Interviewer: What surface of the target does this antibody cover?

Designer: A largely hydrophobic helical face and an adjoining polar loop on cytochrome b-c1 complex subunit 6 from Onchocercidae. All structures and outcomes here are a model's predictions, unverified by measurement.

Interviewer: The target sequence is: MMGDNDEVETQPLTVDEEEVMDSLIKFREECIAHTGKWKKLLDECTERVNSKAKTKESCHYEMVDYIQALDHCAMPKAFAALK

The starting antibody Fv is: VH: EVQLVQSGPELKKPGASVKVSCKASGYDLAFSIINWVRQAPGQGLEWMGWIVEVVDNTTYADDFKGRFVFSLDTSVSTAYLQISSLKAEDTAVYYCERGPYPYNWGQGTLVTVSS VL: DIQVTQSPSSLSASVGDRVTITCITSTDVKTRLNWYQQKPGKVPKLLISGASTLQPGVPSRFSGSGSGTDFTLTISSLQPEDVATYYCLQLKFLPLTFGQGTKVEIK

The two are predicted to dock like this:
Amino acid sequence: MMGDNDEVETQPLTVDEEEVMDSLIKFREECIAHTGKWKKLLDECTERVNSKAKTKESCHYEMVDYIQALDHCAMPKAFAALK
Amino acid sequence: EVQLVQSGPELKKPGASVKVSCKASGYDLAFSIINWVRQAPGQGLEWMGWIVEVVDNTTYADDFKGRFVFSLDTSVSTAYLQISSLKAEDTAVYYCERGPYPYNWGQGTLVTVSS
Amino acid sequence: DIQVTQSPSSLSASVGDRVTITCITSTDVKTRLNWYQQKPGKVPKLLISGASTLQPGVPSRFSGSGSGTDFTLTISSLQPEDVATYYCLQLKFLPLTFGQGTKVEIK
């Protein structure tokens, strides 16, 4: 995909980046209500893992899917709110 | 871009404790999967476990249950690894890794445990 | 624990050669396997996730394939900057387990 990434010296977040981060926290919480199907899959995996008799599954992909779903829901809302 | 900056190298005696920090810029660690990975000198990579705050999942590989503790302070975007009762065999570079996308590694923290 | 066996443990090849590294898991991990590159003195870097998904910024000469228990990382035309140790990691079962590494050198 991206062969054009350059190394950039570490910089503090800009004002715009800080405002996006603040909005993302708010909208991710709101988006919990809209990501139920991914959360259900994660919860089912978690239950199997917490049952010591059932499985050693890591639930890694279920967690990734849930986190990405939260971001996909929250990101457009955060940018719209800053306009 | 997410960047992870770890605390500097540590020289410790057996029995001491150490706390390694892993500070993220540009991301909220509450919605991250933070892995800890160990690499003993000249050896391969070893998964120690992860901490995932948004789903309240802190998991340790068996060899790291007990003396190794992961924590997060999201108010300062920093993950921590604390190792108590240090042993010579704990000598290694300790990495934090943050995902999902973008995936980034901290630069590693060398902990040396020597009499 | 899931055993993850990489082969070869080391190899030496010429610039331009096709290089293949294999990773075999002791049980079916589906496609839940990542490949990492660690250049000498540097931190690891994720190259491929989910057996075959190339990460952003990774040169297209790298590719991954396989599912179940047999996985392959291929470098279609080895370059000098590809000198590194390569690791696979299975992510389906706890604990996550790395392969022991494959050291790639230039002849």
């Amino acid at each position: 995909m991206m062969g054009d990434n350059d190394e950039v010296e570490t910089q503090p977040l800009t004002v715009d980046e800080e405002e996006v981060m603040d909005s993302l926290i708010k909208f991710r919480e709101e988006c919990i209500a809209h990501t139920g199907k991914w959360k259900k899959l994660l919860d089912e995996c978690t239950e199997r893992v917490n049952s010591k008799a059932k499985t050693k599954e890591s639930c890694h992909y279920e967690m990734v899917d849930y986190i990405q779903a939260l971001d996909h829901c929250a990101m457009p809302k955060a940018f719209a709110a800053l306009k | 871009e997410v960047q992870l900056v770890q605390s500097g190298p540590e020289l410790k005696k057996p029995g001491a404790s150490v706390k390694v920090s892993c500070k993220a810029s540009g991301y909220d660690l509450a919605f991250s999967i933070i892995n800890w990975v160990r690499q003993a000198p000249g050896q391969g990579l070893e998964w120690m476990g992860w901490i995932v705050e948004v789903v309240d999942n802190t998991t340790y590989a068996d060899d790291f249950k007990g003396r190794f503790v992961f924590s997060l302070d999201t108010s300062v975007s920093t993950a921590y690894l604390q190792i108590s009762s240090l042993k010579a065999e704990d000598t290694a570079v300790y990495y934090c890794e943050r995902g999902p996308y973008p995936y980034n590694w901290g630069q590693g923290t060398l902990v040396t445990v020597s009499s | 624990d899931i055993q993850v066996t990489q082969s070869p443990s080391s190899l030496s090849a010429s610039v331009g050669d096709r290089v293949t590294i294999t990773c075999i898991t002791s049980t079916d991990v589906k496609t839940r396997l990542n490949w990492y590159q660690q250049k000498p003195g540097k931190v690891p870097k994720l190259l491929i996730s989910g057996a075959s998904t190339l990460q952003p910024g990774v040169p297209s000469r790298f590719s991954g394939s396989g599912s179940g228990t047999d996985f392959t990382l291929t470098i279609s035309s080895l370059q000098p900057e590809d000198v590194a140790t390569y690791y696979c990691l299975q992510l389906k079962f706890l604990p996550l387990t790395f392969g022991q590494g494959t050291k790639v050198e230039i002849k």

How do we refer to their residues?

Designer: HC and LC mark the antibody's heavy and light chains, and numbering is sequential along each chain. Every design is made from the best one so far, the template.

Interviewer: LC L94 rests against target S58 and forms a backbone-to-backbone hydrogen bond with target K56. What is the expected affinity change for LC L94P?

Designer: A decrease. Proline touches target E57 and S58, but the backbone bond disappears, the pose shifts, and LC R32 loses its salt bridge to target E62. Proline has no amide hydrogen and restricts the backbone, which probably spoils the pairing of the loops.

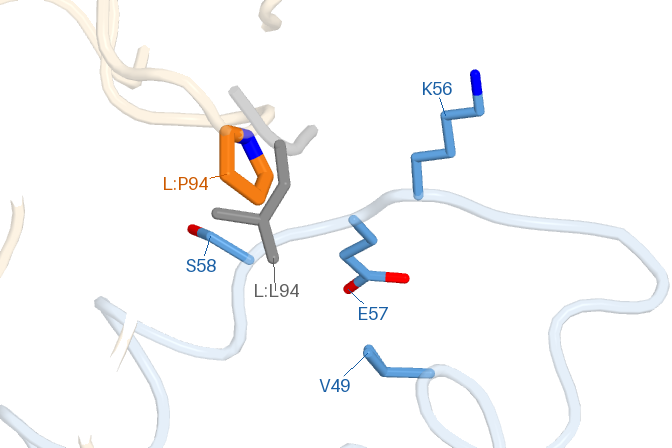
LC L94P, with the old side chain gray, the new one orange, and target V49, K56, E57 and S58 blue. Throughout, dashed lines are the polar contacts of just the one model drawn; the description keeps to bonds found in a majority of the models.

Interviewer: HC F31 lies against target R28 and L70, while LC K30 has no lasting contact. Does HC F31Y with LC K30R improve or worsen binding?

Designer: Neither; the prediction is neutral. Tyrosine keeps the same partners and arginine finds no steady one, so either aromatic ring seems to serve.

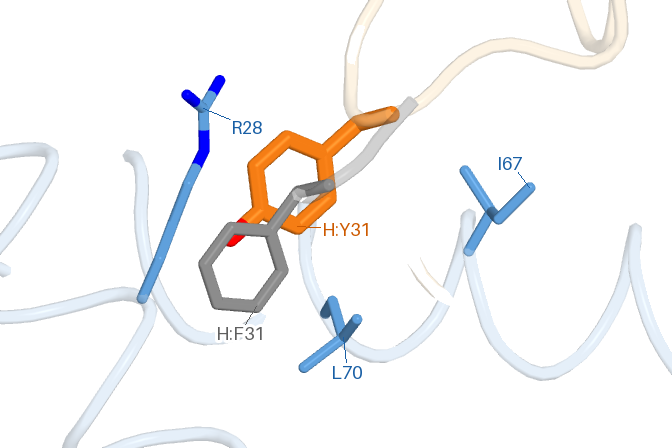
HC F31Y beside target R28, I67 and L70.

Interviewer: LC T31 only grazes target Y61. Which binds more tightly, LC T31K or the template?

Designer: They look equivalent in the model. Lysine also just brushes that ring, apparently too peripheral to matter.

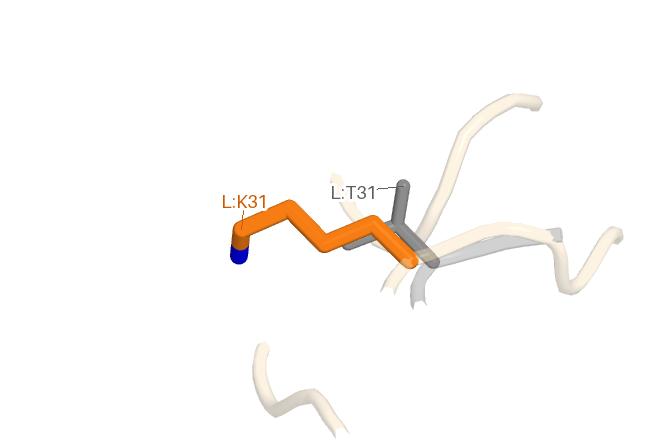
LC T31K, with no target residue near enough to draw.

Interviewer: LC L91 contacts target H60 and makes a backbone hydrogen bond to target S58, beside the loop contacts of LC L94. What should we expect from LC L91K with LC L94P?

Designer: A large decrease in predicted affinity. No reliable pose emerges, so the new contacts are unknown. The added charge may compound the harm proline does alone.

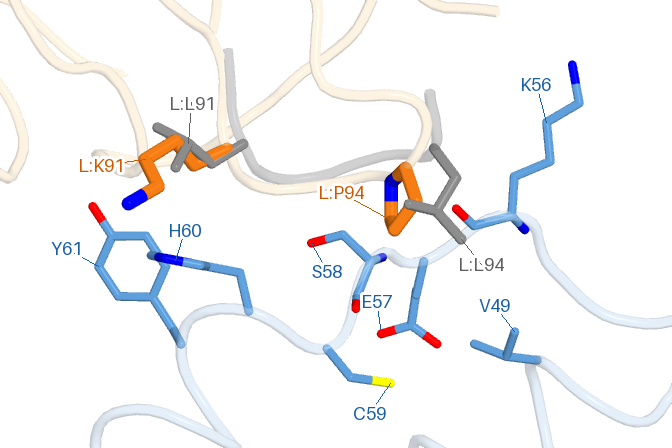
LC L91K and LC L94P laid onto the template's pose, near target K56 through Y61.

Interviewer: HC I33 touches target I67, and HC P100 touches target V64 and I67. Does HC I33T with HC P100Y help or hurt?

Designer: It hurts predicted binding. In a shifted pose, threonine scarcely reaches target I67, while tyrosine keeps proline's partners, adds target Q68 and hydrogen-bonds to target D71. The additions may not repay disturbed hydrophobic packing, though neither edit can be singled out.

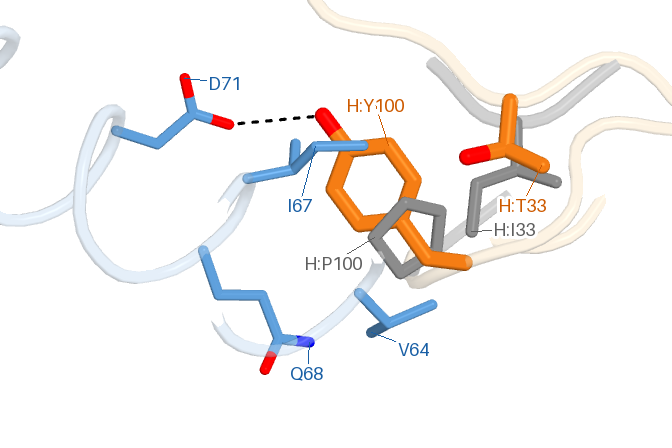
HC P100Y and HC I33T near target V64, I67, Q68 and D71, with the old binder laid onto the new pose.

Interviewer: LC F93 leans on target E57. Between LC F93Y and the template, which binds more tightly?

Designer: Neither, by the prediction. The pose moves and tyrosine meets target K56 as well as E57, but its hydroxyl seems to add little.

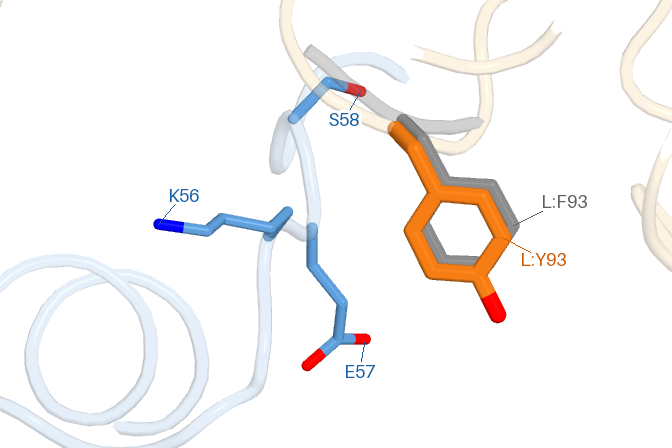
LC F93Y beside target K56, E57 and S58.

Interviewer: HC V54 touches target I67, and HC F31 still meets target R28 and L70. What affinity change is expected for HC F31Y with HC V54W?

Designer: A predicted increase, and this design becomes the template. Tyrosine keeps the old contacts, while tryptophan spans target L42, M63, Y66 and I67. As the pose shifts, HC Y101 gains target V64 and Q68, HC V55 leaves target L42 and M63, and HC I33 leaves target I67. A broad ring plausibly covers this hydrophobic patch better than valine, but tryptophan is never tried alone, so the gain belongs to the pair.

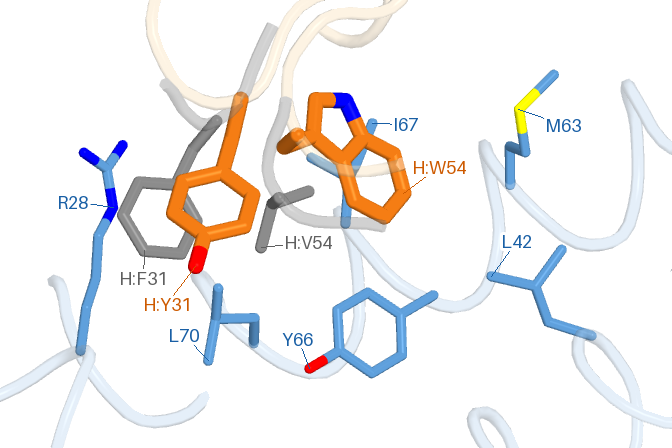
HC F31Y and HC V54W among target R28, L42, M63, Y66, I67 and L70.

Interviewer: HC W50 lies across target S58, H60 and M63. Does HC W50N improve or worsen binding?

Designer: It greatly worsens predicted binding, leaving no dependable pose. Small, polar asparagine probably cannot replace a ring that bridges the target's loop and helix.

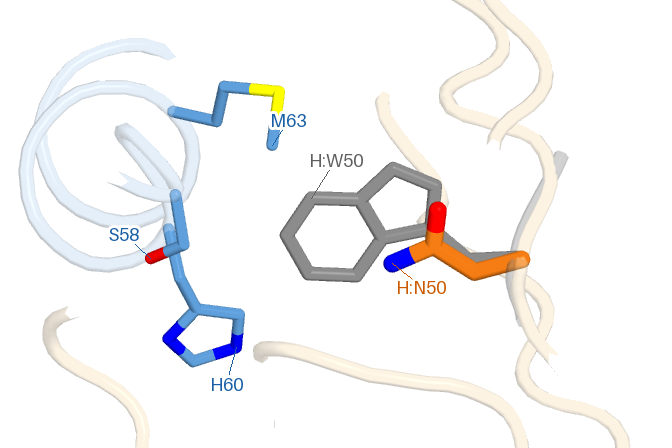
HC W50N laid onto the template's pose, near target S58, H60 and M63.

Interviewer: HC I33 now touches target M63, and LC L91 still engages target S58 and H60. Which binds more tightly, HC I33F with LC L91S or the template?

Designer: The template, the model predicts. Phenylalanine reaches target H60, M63 and V64, and serine keeps leucine's contacts, but the bridge from LC R32 to target E62 goes. Crowding by the ring or loss of leucine's bulk could be responsible; the contacts don't settle it.

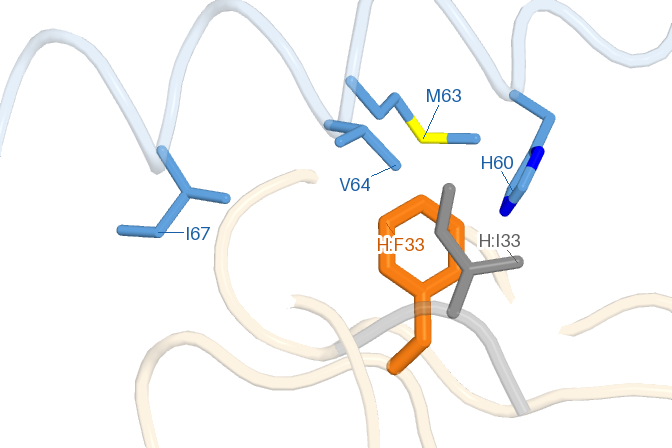
HC I33F beside target H60, M63, V64 and I67.

Interviewer: HC Y101 sits against target V64 and Q68. What is the expected affinity change for HC Y101T?

Designer: None to speak of is predicted. Threonine hydrogen-bonds to target D71 instead, HC I33 regains target I67, and LC N34 and LC L91 pick up target Y61. These gains may offset the lost ring.

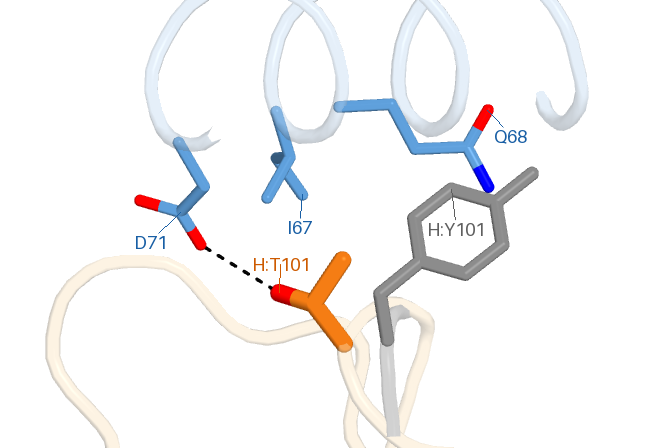
HC Y101T near target I67, Q68 and D71, with the old binder laid onto the new pose.

Interviewer: LC L96 just skims target S58. Can you tell me whether LC L96H improves or worsens binding?

Designer: It looks neutral in the model. Histidine hydrogen-bonds to target S58 and touches target H60, and the same contacts with target Y61 appear. However, target S58 loses its contact with HC W50 and backbone hydrogen bonds from LC L91 and LC K92, suggesting an even trade.

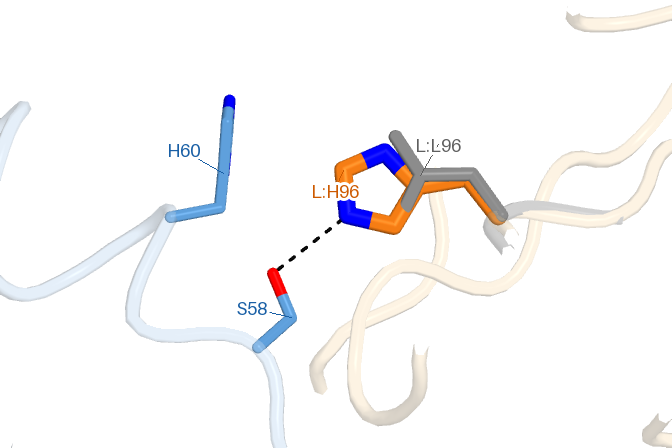
LC L96H near target S58 and H60, with the old binder laid onto the new pose.

Interviewer: HC N57 makes only glancing contact with target M63. How does HC N57I compare with the template?

Designer: The template is predicted to bind far more tightly. Isoleucine finds no stable partner. Although the target Y61 contacts appear again, HC D28 loses its salt bridge to target R28, and HC W54 loses target L42 and Y66. Asparagine may support the shape of its own loop, since its direct contact hardly explains the drop.

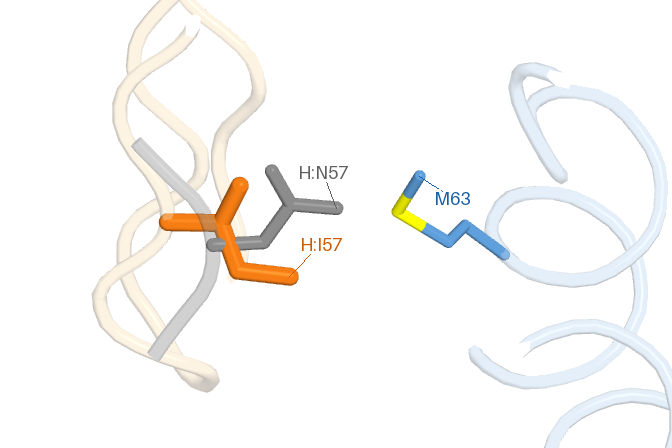
HC N57I beside target M63.

Interviewer: LC R32 lies along target Y61 and forms that salt bridge with target E62. What change is expected for LC R32Y?

Designer: Essentially none in computed affinity. Tyrosine gives up the bridge but stays against target Y61, which gains a hydrogen bond from LC N34. The charge pair appears dispensable.

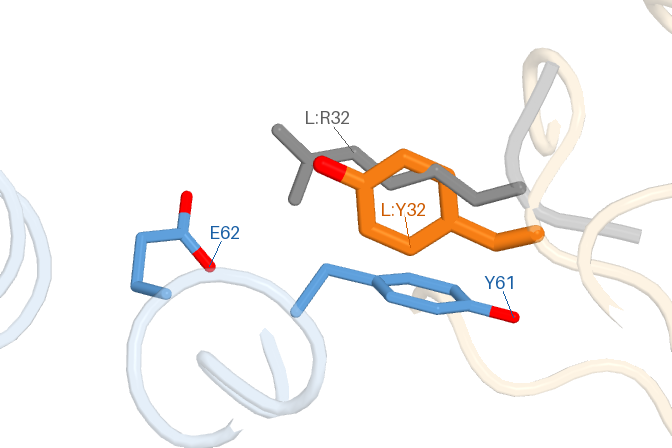
LC R32Y beside target Y61 and E62.

Interviewer: HC W50 covers target S58, H60 and M63, and HC P100 covers target V64 and I67. Does HC W50Q with HC P100I improve or worsen binding?

Designer: It sharply worsens predicted binding, and the pose is too uncertain to read. Losing tryptophan could suffice, given the asparagine result, but the two edits aren't separated here.

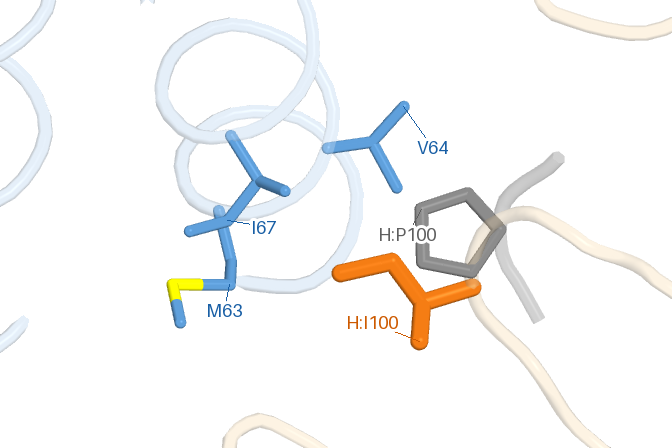
HC P100I near target M63, V64 and I67.

Interviewer: HC G99 has no consistent contact with the target. Which binds more tightly, HC G99E or the template?

Designer: HC G99E is predicted to, and it becomes the template. Glutamate lies against target H60 and hydrogen-bonds to it. The pose shifts, HC Y101 leaves target V64 and Q68, and LC R32 loses its salt bridge. A carboxylate is a good acceptor for a histidine ring's hydrogen, which likely outweighs contacts that already looked replaceable.

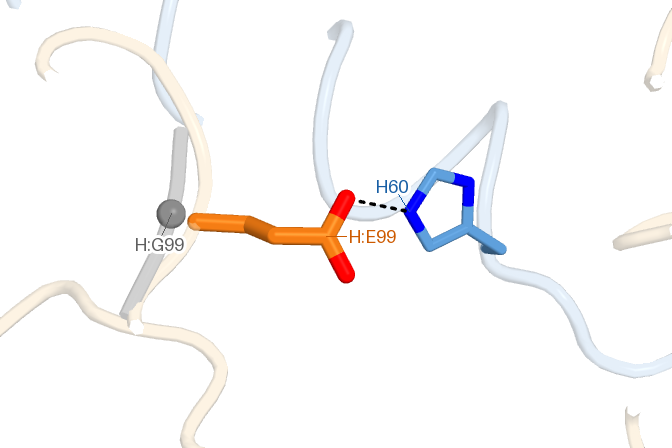
HC G99E beside target H60, with the old binder laid onto the new pose.

Interviewer: In this template, HC Y27 touches target M21, and LC L94 still holds target K56 and S58. What is the expected change for HC Y27F with LC L94P?

Designer: A large fall in predicted affinity. Phenylalanine hardly reaches target M21, and proline keeps target S58 but loses the bond to target K56. The shifted pose adds some packing elsewhere, but HC D28 leaves target I25, and LC L91 and LC K92 lose backbone bonds to target S58. Disrupted loop pairing again seems likely, though the HC edit may contribute.

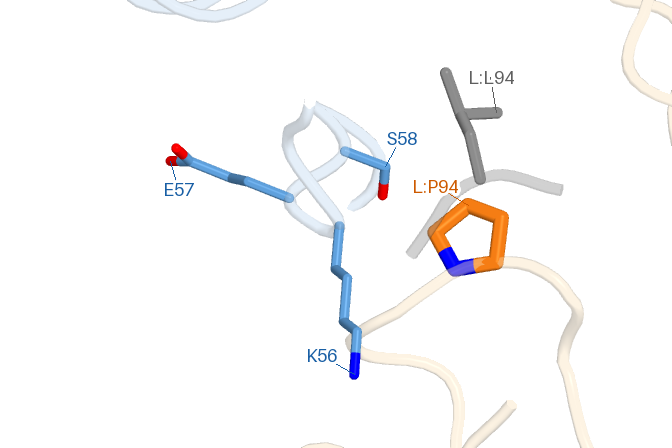
LC L94P beside target K56, E57 and S58.

Interviewer: HC W50 and LC L91 both meet target S58 and H60, with the tryptophan also on target M63. Does HC W50T with LC L91H help or hurt?

Designer: It hurts badly in the prediction. Threonine retains only target H60, histidine moves to target Y61, and LC K92 loses a backbone bond to target S58. The altered pose adds contacts with target V64 and Q68, apparently poor compensation for the pair's looser hold on the loop.

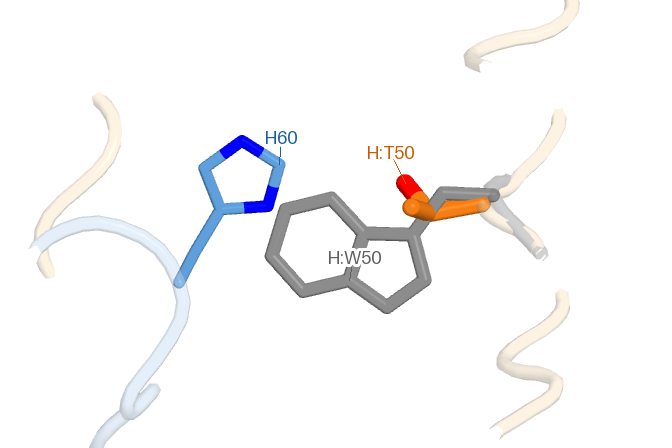
HC W50T beside target H60, with the old binder laid onto the new pose.

Interviewer: HC Y103 brushes target E9, and LC L91 engages target S58 and H60. Which binds more tightly, HC Y103S with LC L91K or the template?

Designer: The template, according to the model. The pose shifts, and serine has no lasting contact, while lysine keeps leucine's contacts and adds a hydrogen bond to target H60. Those contacts don't explain the loss. Burying a charge may be costly, or tyrosine may support its own loop.

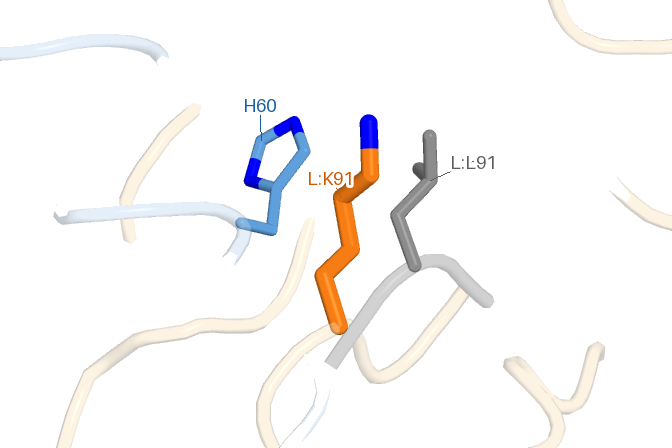
LC L91K beside target H60.

Interviewer: Which design comes out best overall?

Designer: The one carrying HC F31Y, HC V54W and HC G99E. It is predicted to bind better than the start, with moderate confidence in its interface.

Its sequence is: VH: EVQLVQSGPELKKPGASVKVSCKASGYDLAYSIINWVRQAPGQGLEWMGWIVEWVDNTTYADDFKGRFVFSLDTSVSTAYLQISSLKAEDTAVYYCEREPYPYNWGQGTLVTVSS VL: DIQVTQSPSSLSASVGDRVTITCITSTDVKTRLNWYQQKPGKVPKLLISGASTLQPGVPSRFSGSGSGTDFTLTISSLQPEDVATYYCLQLKFLPLTFGQGTKVEIK

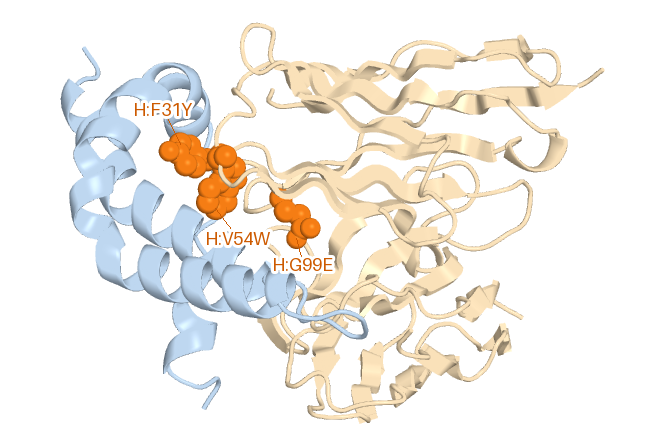
The final complex, with the target pale blue, the binder pale orange, and the HC F31Y, HC V54W and HC G99E side chains as orange spheres.

Interviewer: So what does this target want from a binder?

Designer: On the helical face, the predictions favor broad hydrophobic cover: HC W54 over target L42, M63, Y66 and I67, together with aromatic HC Y31 against target R28 and L70. Compact HC P100 sits on target V64 and I67, and acidic HC D28 pairs with target R28.

Where helix meets loop, they favor the large ring of HC W50 and a hydrogen-bond acceptor, HC E99, for target H60. Along the loop, they favor backbone bonds from LC L91, LC K92 and LC L94 to target S58 and K56.

They argue against proline in place of LC L94, small polar replacements for HC W50, and isoleucine in place of HC N57. Keeping aliphatic HC I33 and LC L91 also looks prudent, though those change only in paired edits. Extra contacts alone often bring no predicted gain, so the favored design adds them while preserving the central packing and the loop's backbone bonds.